# Tuning a minibinder against a Desulfobacteraceae response regulator

The surface this binder covers is an exposed β-strand, the helices on either side of it and a few neighbouring loops. It belongs to a putative two-component system response regulator from Desulfobacteraceae.

Target sequence: MKNSNNATILIVDDTKTNVDVLVHTLKGQYKLGVALNGKDAVRFATTHHPQLILLDIIMPEMDGFQVCRTLKANPETRGIPIIFITAMDNEIHRRKCIECGGADYITKPFVAAEIKQKIRHHITPA

Starting minibinder, 90 residues: PPSPEDRIRIRYDPKEELVIVYIYDYDDGWIIYYLGEEYLEAILEFLEARGLEPEIVGGELDLEVELSEEELEELLSALYEFRRRRRRRR

Backbone model:
Amino acid sequence: MKNSNNATILIVDDTKTNVDVLVHTLKGQYKLGVALNGKDAVRFATTHHPQLILLDIIMPEMDGFQVCRTLKANPETRGIPIIFITAMDNEIHRRKCIECGGADYITKPFVAAEIKQKIRHHITPA
Amino acid sequence: PPSPEDRIRIRYDPKEELVIVYIYDYDDGWIIYYLGEEYLEAILEFLEARGLEPEIVGGELDLEVELSEEELEELLSALYEFRRRRRRRR
């Protein structure tokens, strides 16, 4: 997949084990950026313009929905597809994903095939 | 997996208030951590405590240091622990 080899994915999660799983799943296919909180995620996206963001919902101080709203309000970053990471697949979370402008979501625990499939579906060309 | 590079690169961008840590993977290229500037001191203290001496590679704010896989894992764990301490202090 030519475009995926040059594409950058930003992983936003404040839990080391979650980041480790995502990095191991995706390395070799994408360039990876990591941010440990919402504030640094916004700085990364604005500076490096990743082709997709994997965004944990539950984070202290600035949660994932707030990050998503911030990025979608900015013309320079609103085009970046955002896939949320959630512990629960329920109607409340699905509705909030849509309202923030998120592209999709992935449930924990992670399934490598699902992660890769959803990324391929949404990712923008580098 | 292929033999990973044992080196990381640390760049401080004071204009953007960021510390950028580049971890090289032979097959994948760089894995990049974007951290707030407050992490710079924590990284330098980690290196000093272990006798690891970074080399300046592009300017005074651009450093490279050789780490074993174990040392890299310890560094990454320390960054997450530093974040938790900052949260508690607020």

At the start, the binder's third strand pairs with the target's strand, with backbone hydrogen bonds running from binder I32 and Y34 to target L32 and V34. The binder's second helix lies against target K16, L36 and their neighbours, while its second strand reaches target R43.

All structures and changes in binding described here are computed by a model, and none is measured in an experiment. Each design adds mutations to the best sequence so far, called the working design. Mutations are always in the binder.

1. What do W30Y/R90Q do to the starting sequence? Result: This is a better predicted binder and becomes the working design. Position 30, in the third strand, only grazes target L32 with either ring, and position 90, at the C-terminus, has no lasting contact. Elsewhere, a backbone hydrogen bond to target R43 passes from binder E17 to E16, binder I32 meets target F44, and contacts with target K27 and G28 are lost. Neither mutation's own contacts explain the gain.

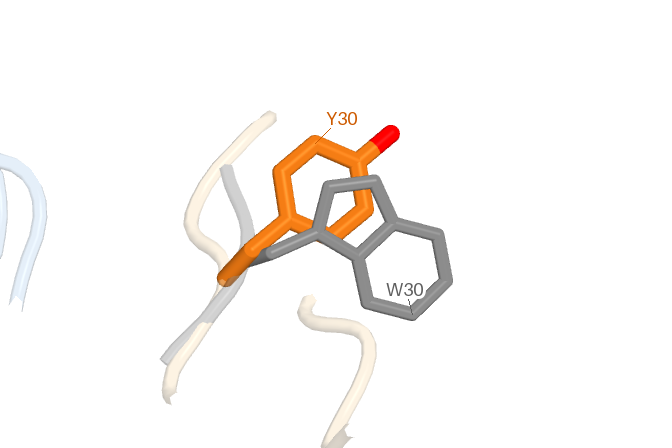
W30Y, with the old side chain gray and the new one orange; target residues, blue in close-ups, are too distant to appear here. Only one of the repeated predictions is pictured each time, with dashes for its possible hydrogen bonds; the description keeps to bonds found in a majority of the models.

2. What happens when Y33F removes a hydroxyl from the third strand? Result: The design is a poorer predicted binder. Both rings rest against target V34, so the contacts do not reveal why tyrosine is preferred.

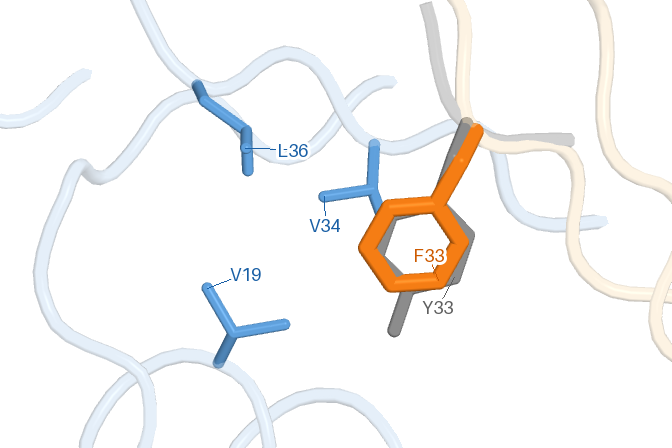
Y33F beside target V19, V34 and L36.

3. How does E16D/L35R/R87K fare? Result: It is a far poorer predicted binder, which the model cannot place reliably. In the working design, binder E16 and R87 form salt bridges from loops to target R43 and D14, while binder L35 lies against target L36. Shorter side chains may strain those bridges, and arginine may suit the hydrophobic contact badly, but the effects cannot be separated.

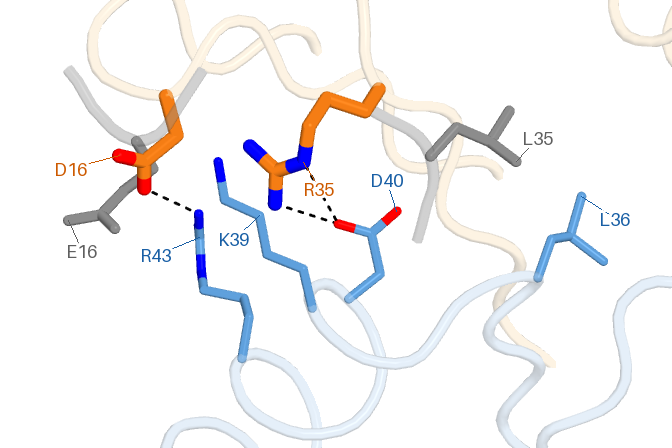
L35R and E16D with target L36, K39, D40 and R43.

4. What comes of E16R/I32L, a charge reversal plus a change in branching? Result: The pair makes a poorer predicted binder. Leucine keeps the strand pairing and the contact with target F44. Arginine gives up the salt bridge and backbone hydrogen bond to target R43 and settles against target T47. That makes E16R the likelier cause, since it brings a positive charge near another.

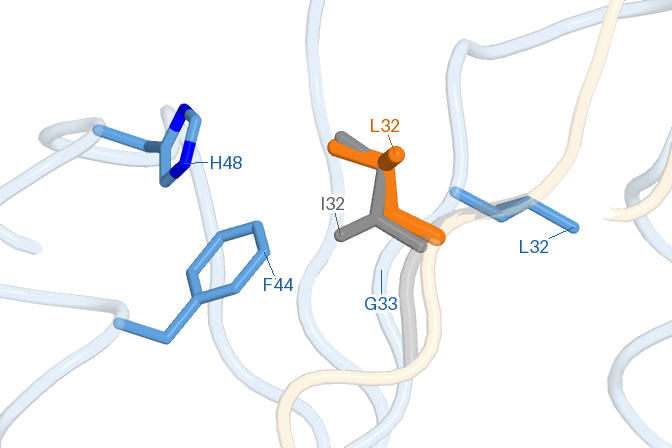
I32L among target L32, G33, F44 and H48.

5. What if Y34M puts a flexible side chain in the pairing strand? Result: This too is a poorer predicted binder. Tyrosine lies against target R43, F44 and H48 and hydrogen bonds to H48. Methionine keeps the backbone pairing and touches R43 and F44, but loses H48, suggesting that the ring's reach and polar tip matter.

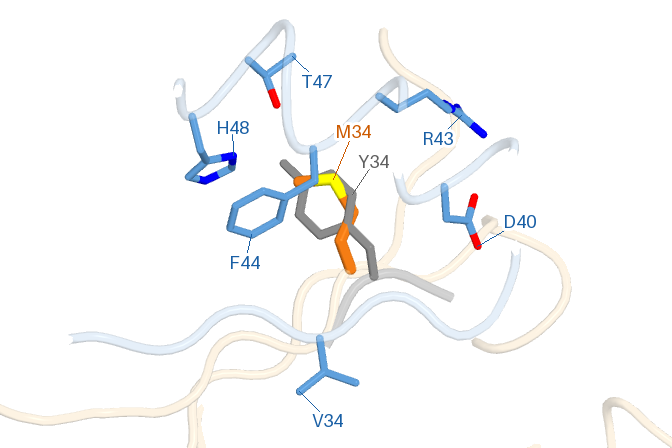
Y34M facing target R43, F44, T47 and H48.

6. Where does I32Y/R83I lead? Result: It yields a poorer predicted binder. The new tyrosine keeps the strand pairing and adds contact with target G33, but nearby binder Y34 loses its hydrogen bond to target H48. In the second helix, position 83 trades a salt bridge with target D14 for packing against target L36. Either lost polar interaction could outweigh the added packing.

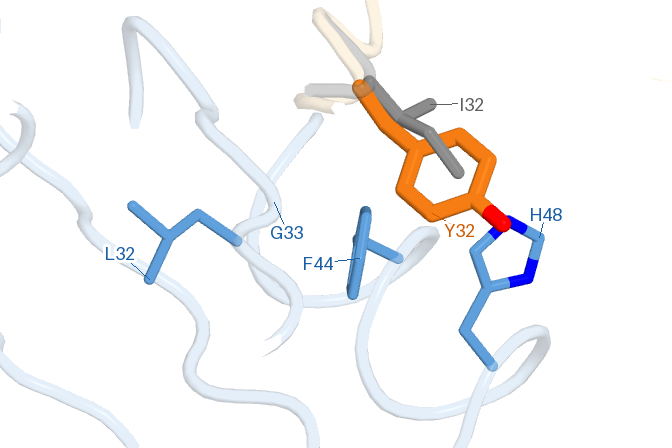
I32Y near target L32, G33, F44 and H48.

7. What is the effect of E17R/Y33Q? Result: The design is a much poorer predicted binder, with no dependable placement on the target. Binder E17 only brushes target K39 and R43, though an arginine there could be repelled by both. Glutamine, meanwhile, removes the ring covering target V34. Both mutations may contribute.

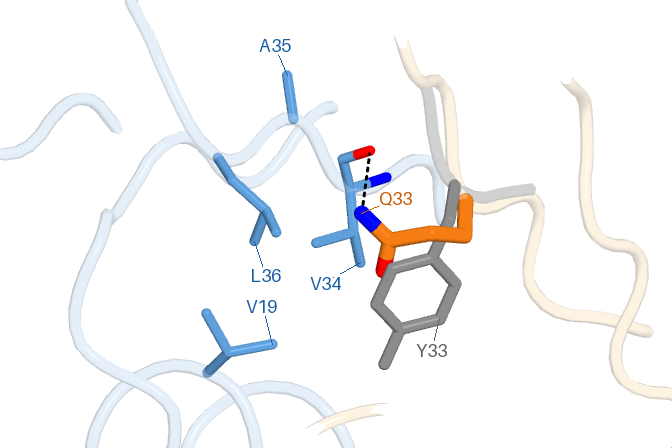
Y33Q with target V19, V34, A35 and L36.

8. How do the smaller side chains of E16N/L76V perform? Result: They give a poorer predicted binder. Valine, in the second helix, packs against target K16, which leucine hardly reaches. Neutral asparagine, however, loses both the salt bridge and the backbone hydrogen bond to target R43. As in design 4, suspicion falls on position 16, though it is not changed alone.

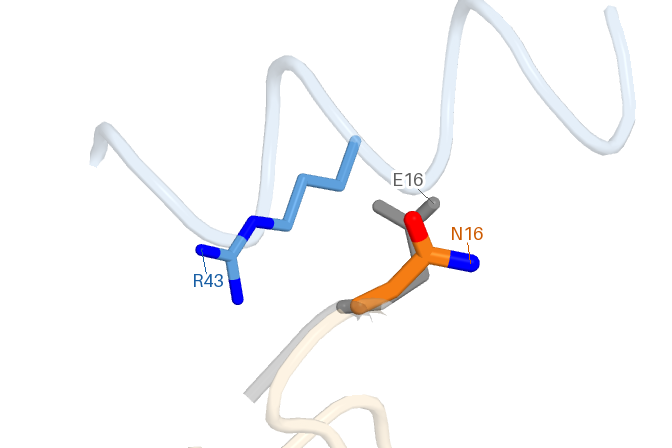
E16N next to target R43.

9. What does a negative charge in the pairing strand, Y34E, do? Result: This single mutation makes a far poorer predicted binder, and no convincing complex emerges. Glutamate removes the ring that lies across target R43, F44 and H48. Burying a carboxylate beside F44 probably costs more than any attraction to R43 repays.

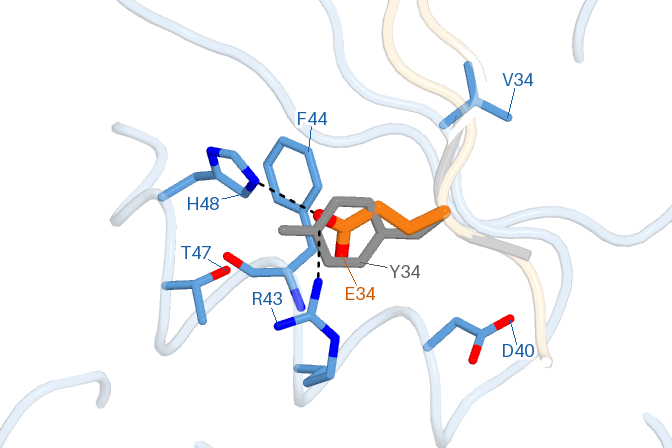
Y34E amid target D40, R43, F44 and H48.

10. What follows when Y34I/Y80M replaces two rings with nonaromatic side chains? Result: A poorer predicted binder follows. Isoleucine keeps the backbone pairing and touches target G33, V34 and F44, but misses R43 and H48. In the second helix, methionine retains target K16 and L36 while exchanging T15 for D14. The losses at position 34 echo design 5, although Y80M may share the blame.

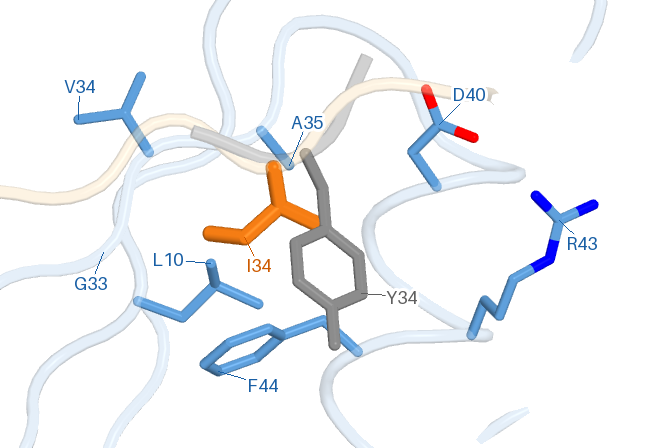
Y34I with target G33, V34, R43 and F44.

11. How does E16W/Y33K compare with the working design? Result: It is a much poorer predicted binder, and its position on the target is uncertain. Tryptophan cannot replace glutamate's salt bridge to target R43, and lysine puts a charge where tyrosine covers the hydrophobic target V34. Either could unsettle the interface.

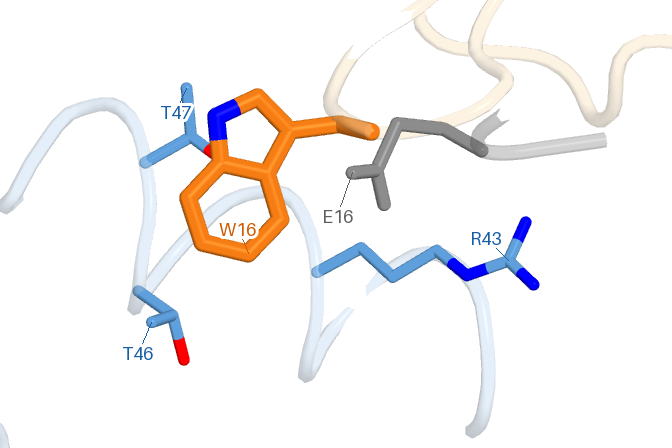
E16W alongside target R43, T46 and T47.

12. What about L18V/Y34S, in the second and third strands? Result: Together they make a poorer predicted binder. Valine packs against target R43, which leucine only skims. Serine keeps the backbone bond to target V34 but none of tyrosine's side-chain contacts, and binder E16 loses its backbone bond to R43. Strand pairing thus seems to be only part of what position 34 offers.

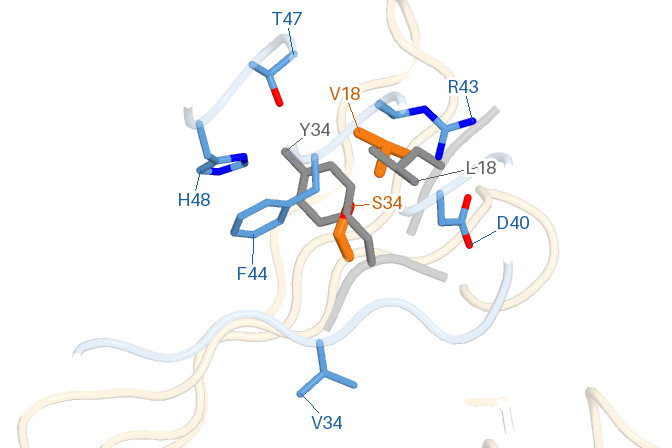
Y34S and L18V with target D40, R43, F44 and H48.

13. What happens when Y80F removes a hydroxyl from the second helix? Result: The design is a better predicted binder and takes over as the working design. Phenylalanine keeps tyrosine's contacts with target T15, K16 and L36 and adds D14 and V19. The less polar ring probably settles more snugly into this partly hydrophobic site. Binder Y33 also gains contact with target L36, binder R83 a salt bridge to target E61, and binder E17 a backbone bond to target R43.

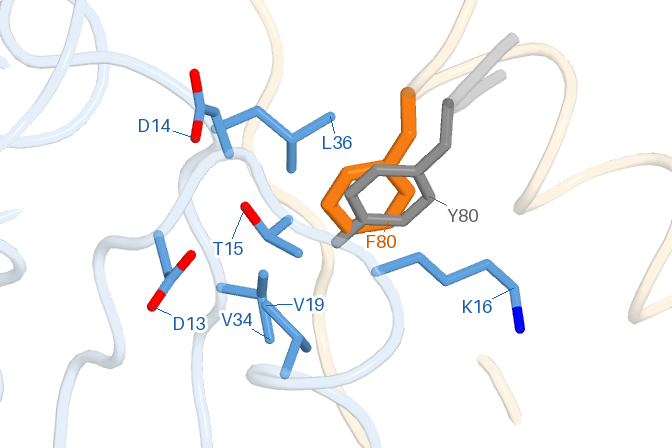
Y80F among target D14, T15, K16, V19 and L36.

14. What do E17D/R83N/R87A change? Result: The design is about as good a predicted binder as before, and the mutations are not kept. Position 17 loses its backbone bond to target R43, and the arginines' salt bridges to target E61 and D14 disappear. In return, binder N83 hydrogen bonds to target L36 and N37, binder A87 touches target P60 and E61, and binder R86 takes up a bridge to E61. The exchanges appear to balance.

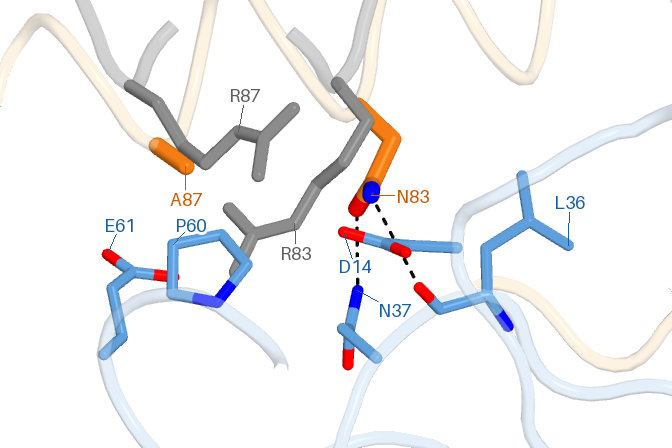
R83N and R87A with target D14, L36, N37, P60 and E61.

15. How does Y33F behave now that binder F80 is in place? Result: Once again it makes a poorer predicted binder. Tyrosine now touches both target V34 and L36, whereas phenylalanine touches only V34. The hydroxyl may help position the ring, but the lost contact cannot be the whole explanation, since design 2 falls behind without such a loss.

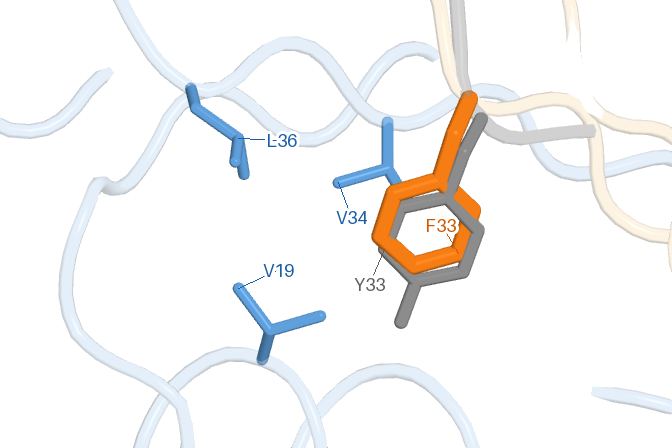
Y33F shown with target V19, V34 and L36.

16. And what about Y33E at the same position? Result: This is a far poorer predicted binder, for which the model finds no trustworthy arrangement. A carboxylate is probably a bad match for target V34 and L36, the hydrophobic pair that tyrosine covers. This isolated mutation strengthens the suspicion that position 33 contributes to the large losses in designs 7 and 11.

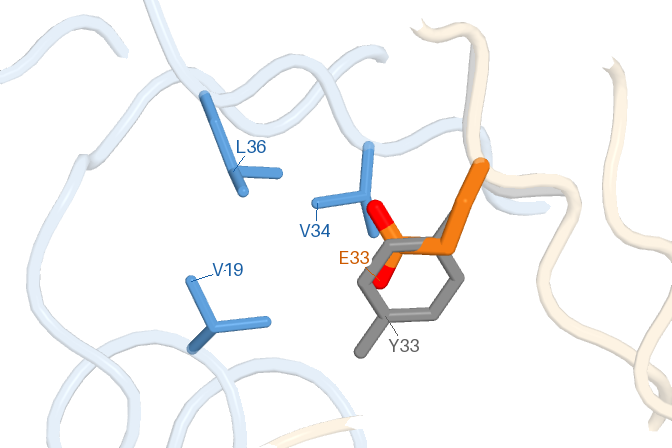
Y33E laid onto the earlier design's pose, near target V19, V34 and L36.

17. What does E17K/I32L/Q90E bring? Result: It is a better predicted binder, and all three mutations enter the working design. Lysine keeps the backbone bond to target R43, leucine keeps the strand pairing, and position 90 goes from a glancing touch on target E61 to no stable contact. Binder Y34 gains a hydrogen bond to target T47, which may help, but no single mutation can be credited.

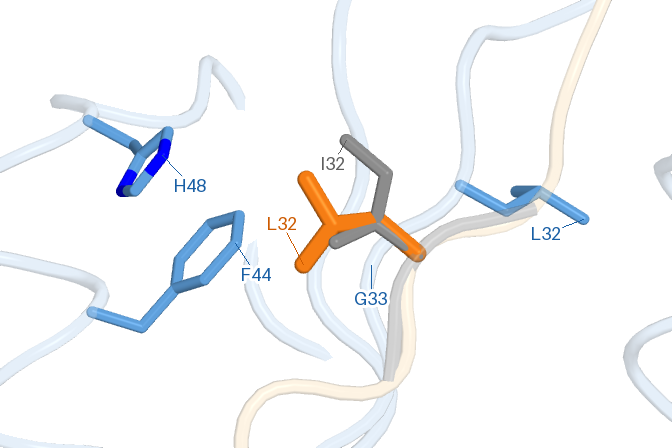
I32L beside target L32, G33, F44 and H48.

18. What does reversing a charge in the second helix with R85E do? Result: The design is neither a better nor a poorer predicted binder, so the working design stands. Neither side chain holds a contact with the target, which probably explains the indifference.

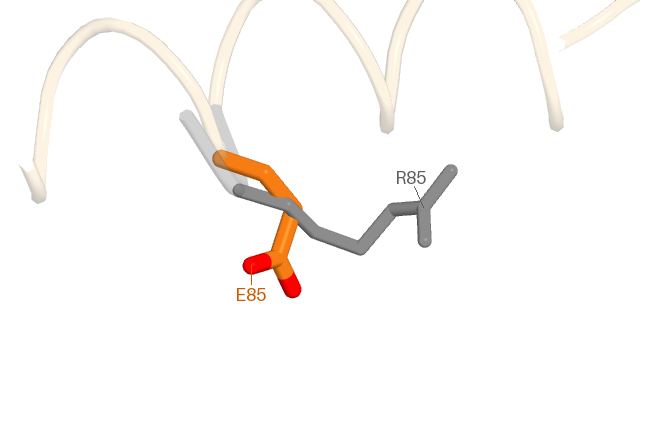
R85E, with no target residue near enough to be drawn.

The best overall is design 17, a far better predicted binder than the start, with a confidently modelled interface. It carries E17K/W30Y/I32L/Y80F/R90E.

Final sequence: PPSPEDRIRIRYDPKEKLVIVYIYDYDDGYILYYLGEEYLEAILEFLEARGLEPEIVGGELDLEVELSEEELEELLSALFEFRRRRRRRE

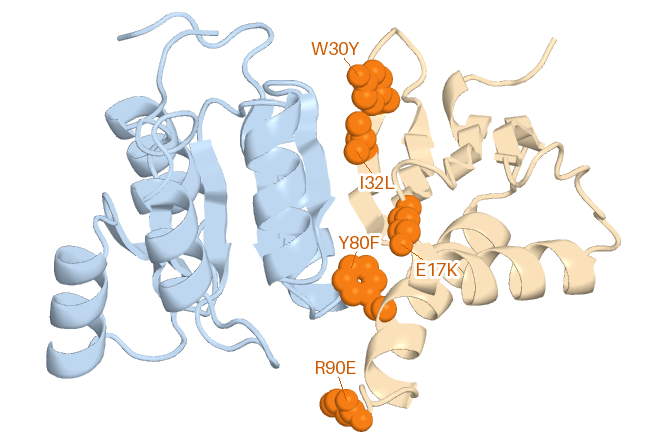
The final complex, with the target pale blue, the binder pale orange and side chains that differ from the start as orange spheres.

So what does this target want from a binder? The predictions favor a strand whose backbone pairs with target L32 and V34, carrying leucine or isoleucine at binder position 32 and tyrosines at 33 and 34. Binder Y33 covers target V34 and L36, where even phenylalanine falls short. Binder Y34 spans target R43, F44 and H48 and can hydrogen bond to T47 or H48.

On the second helix, the predictions favor phenylalanine over tyrosine at position 80, against target V19 and L36, the only gain traced to a single mutation. Less directly, they support glutamate at 16 near target R43 and leucine at 35 against target L36. Binder positions 83, 85, 87 and 90 appear to leave more freedom. Above all, the predictions argue against giving up either strand tyrosine, especially for glutamate.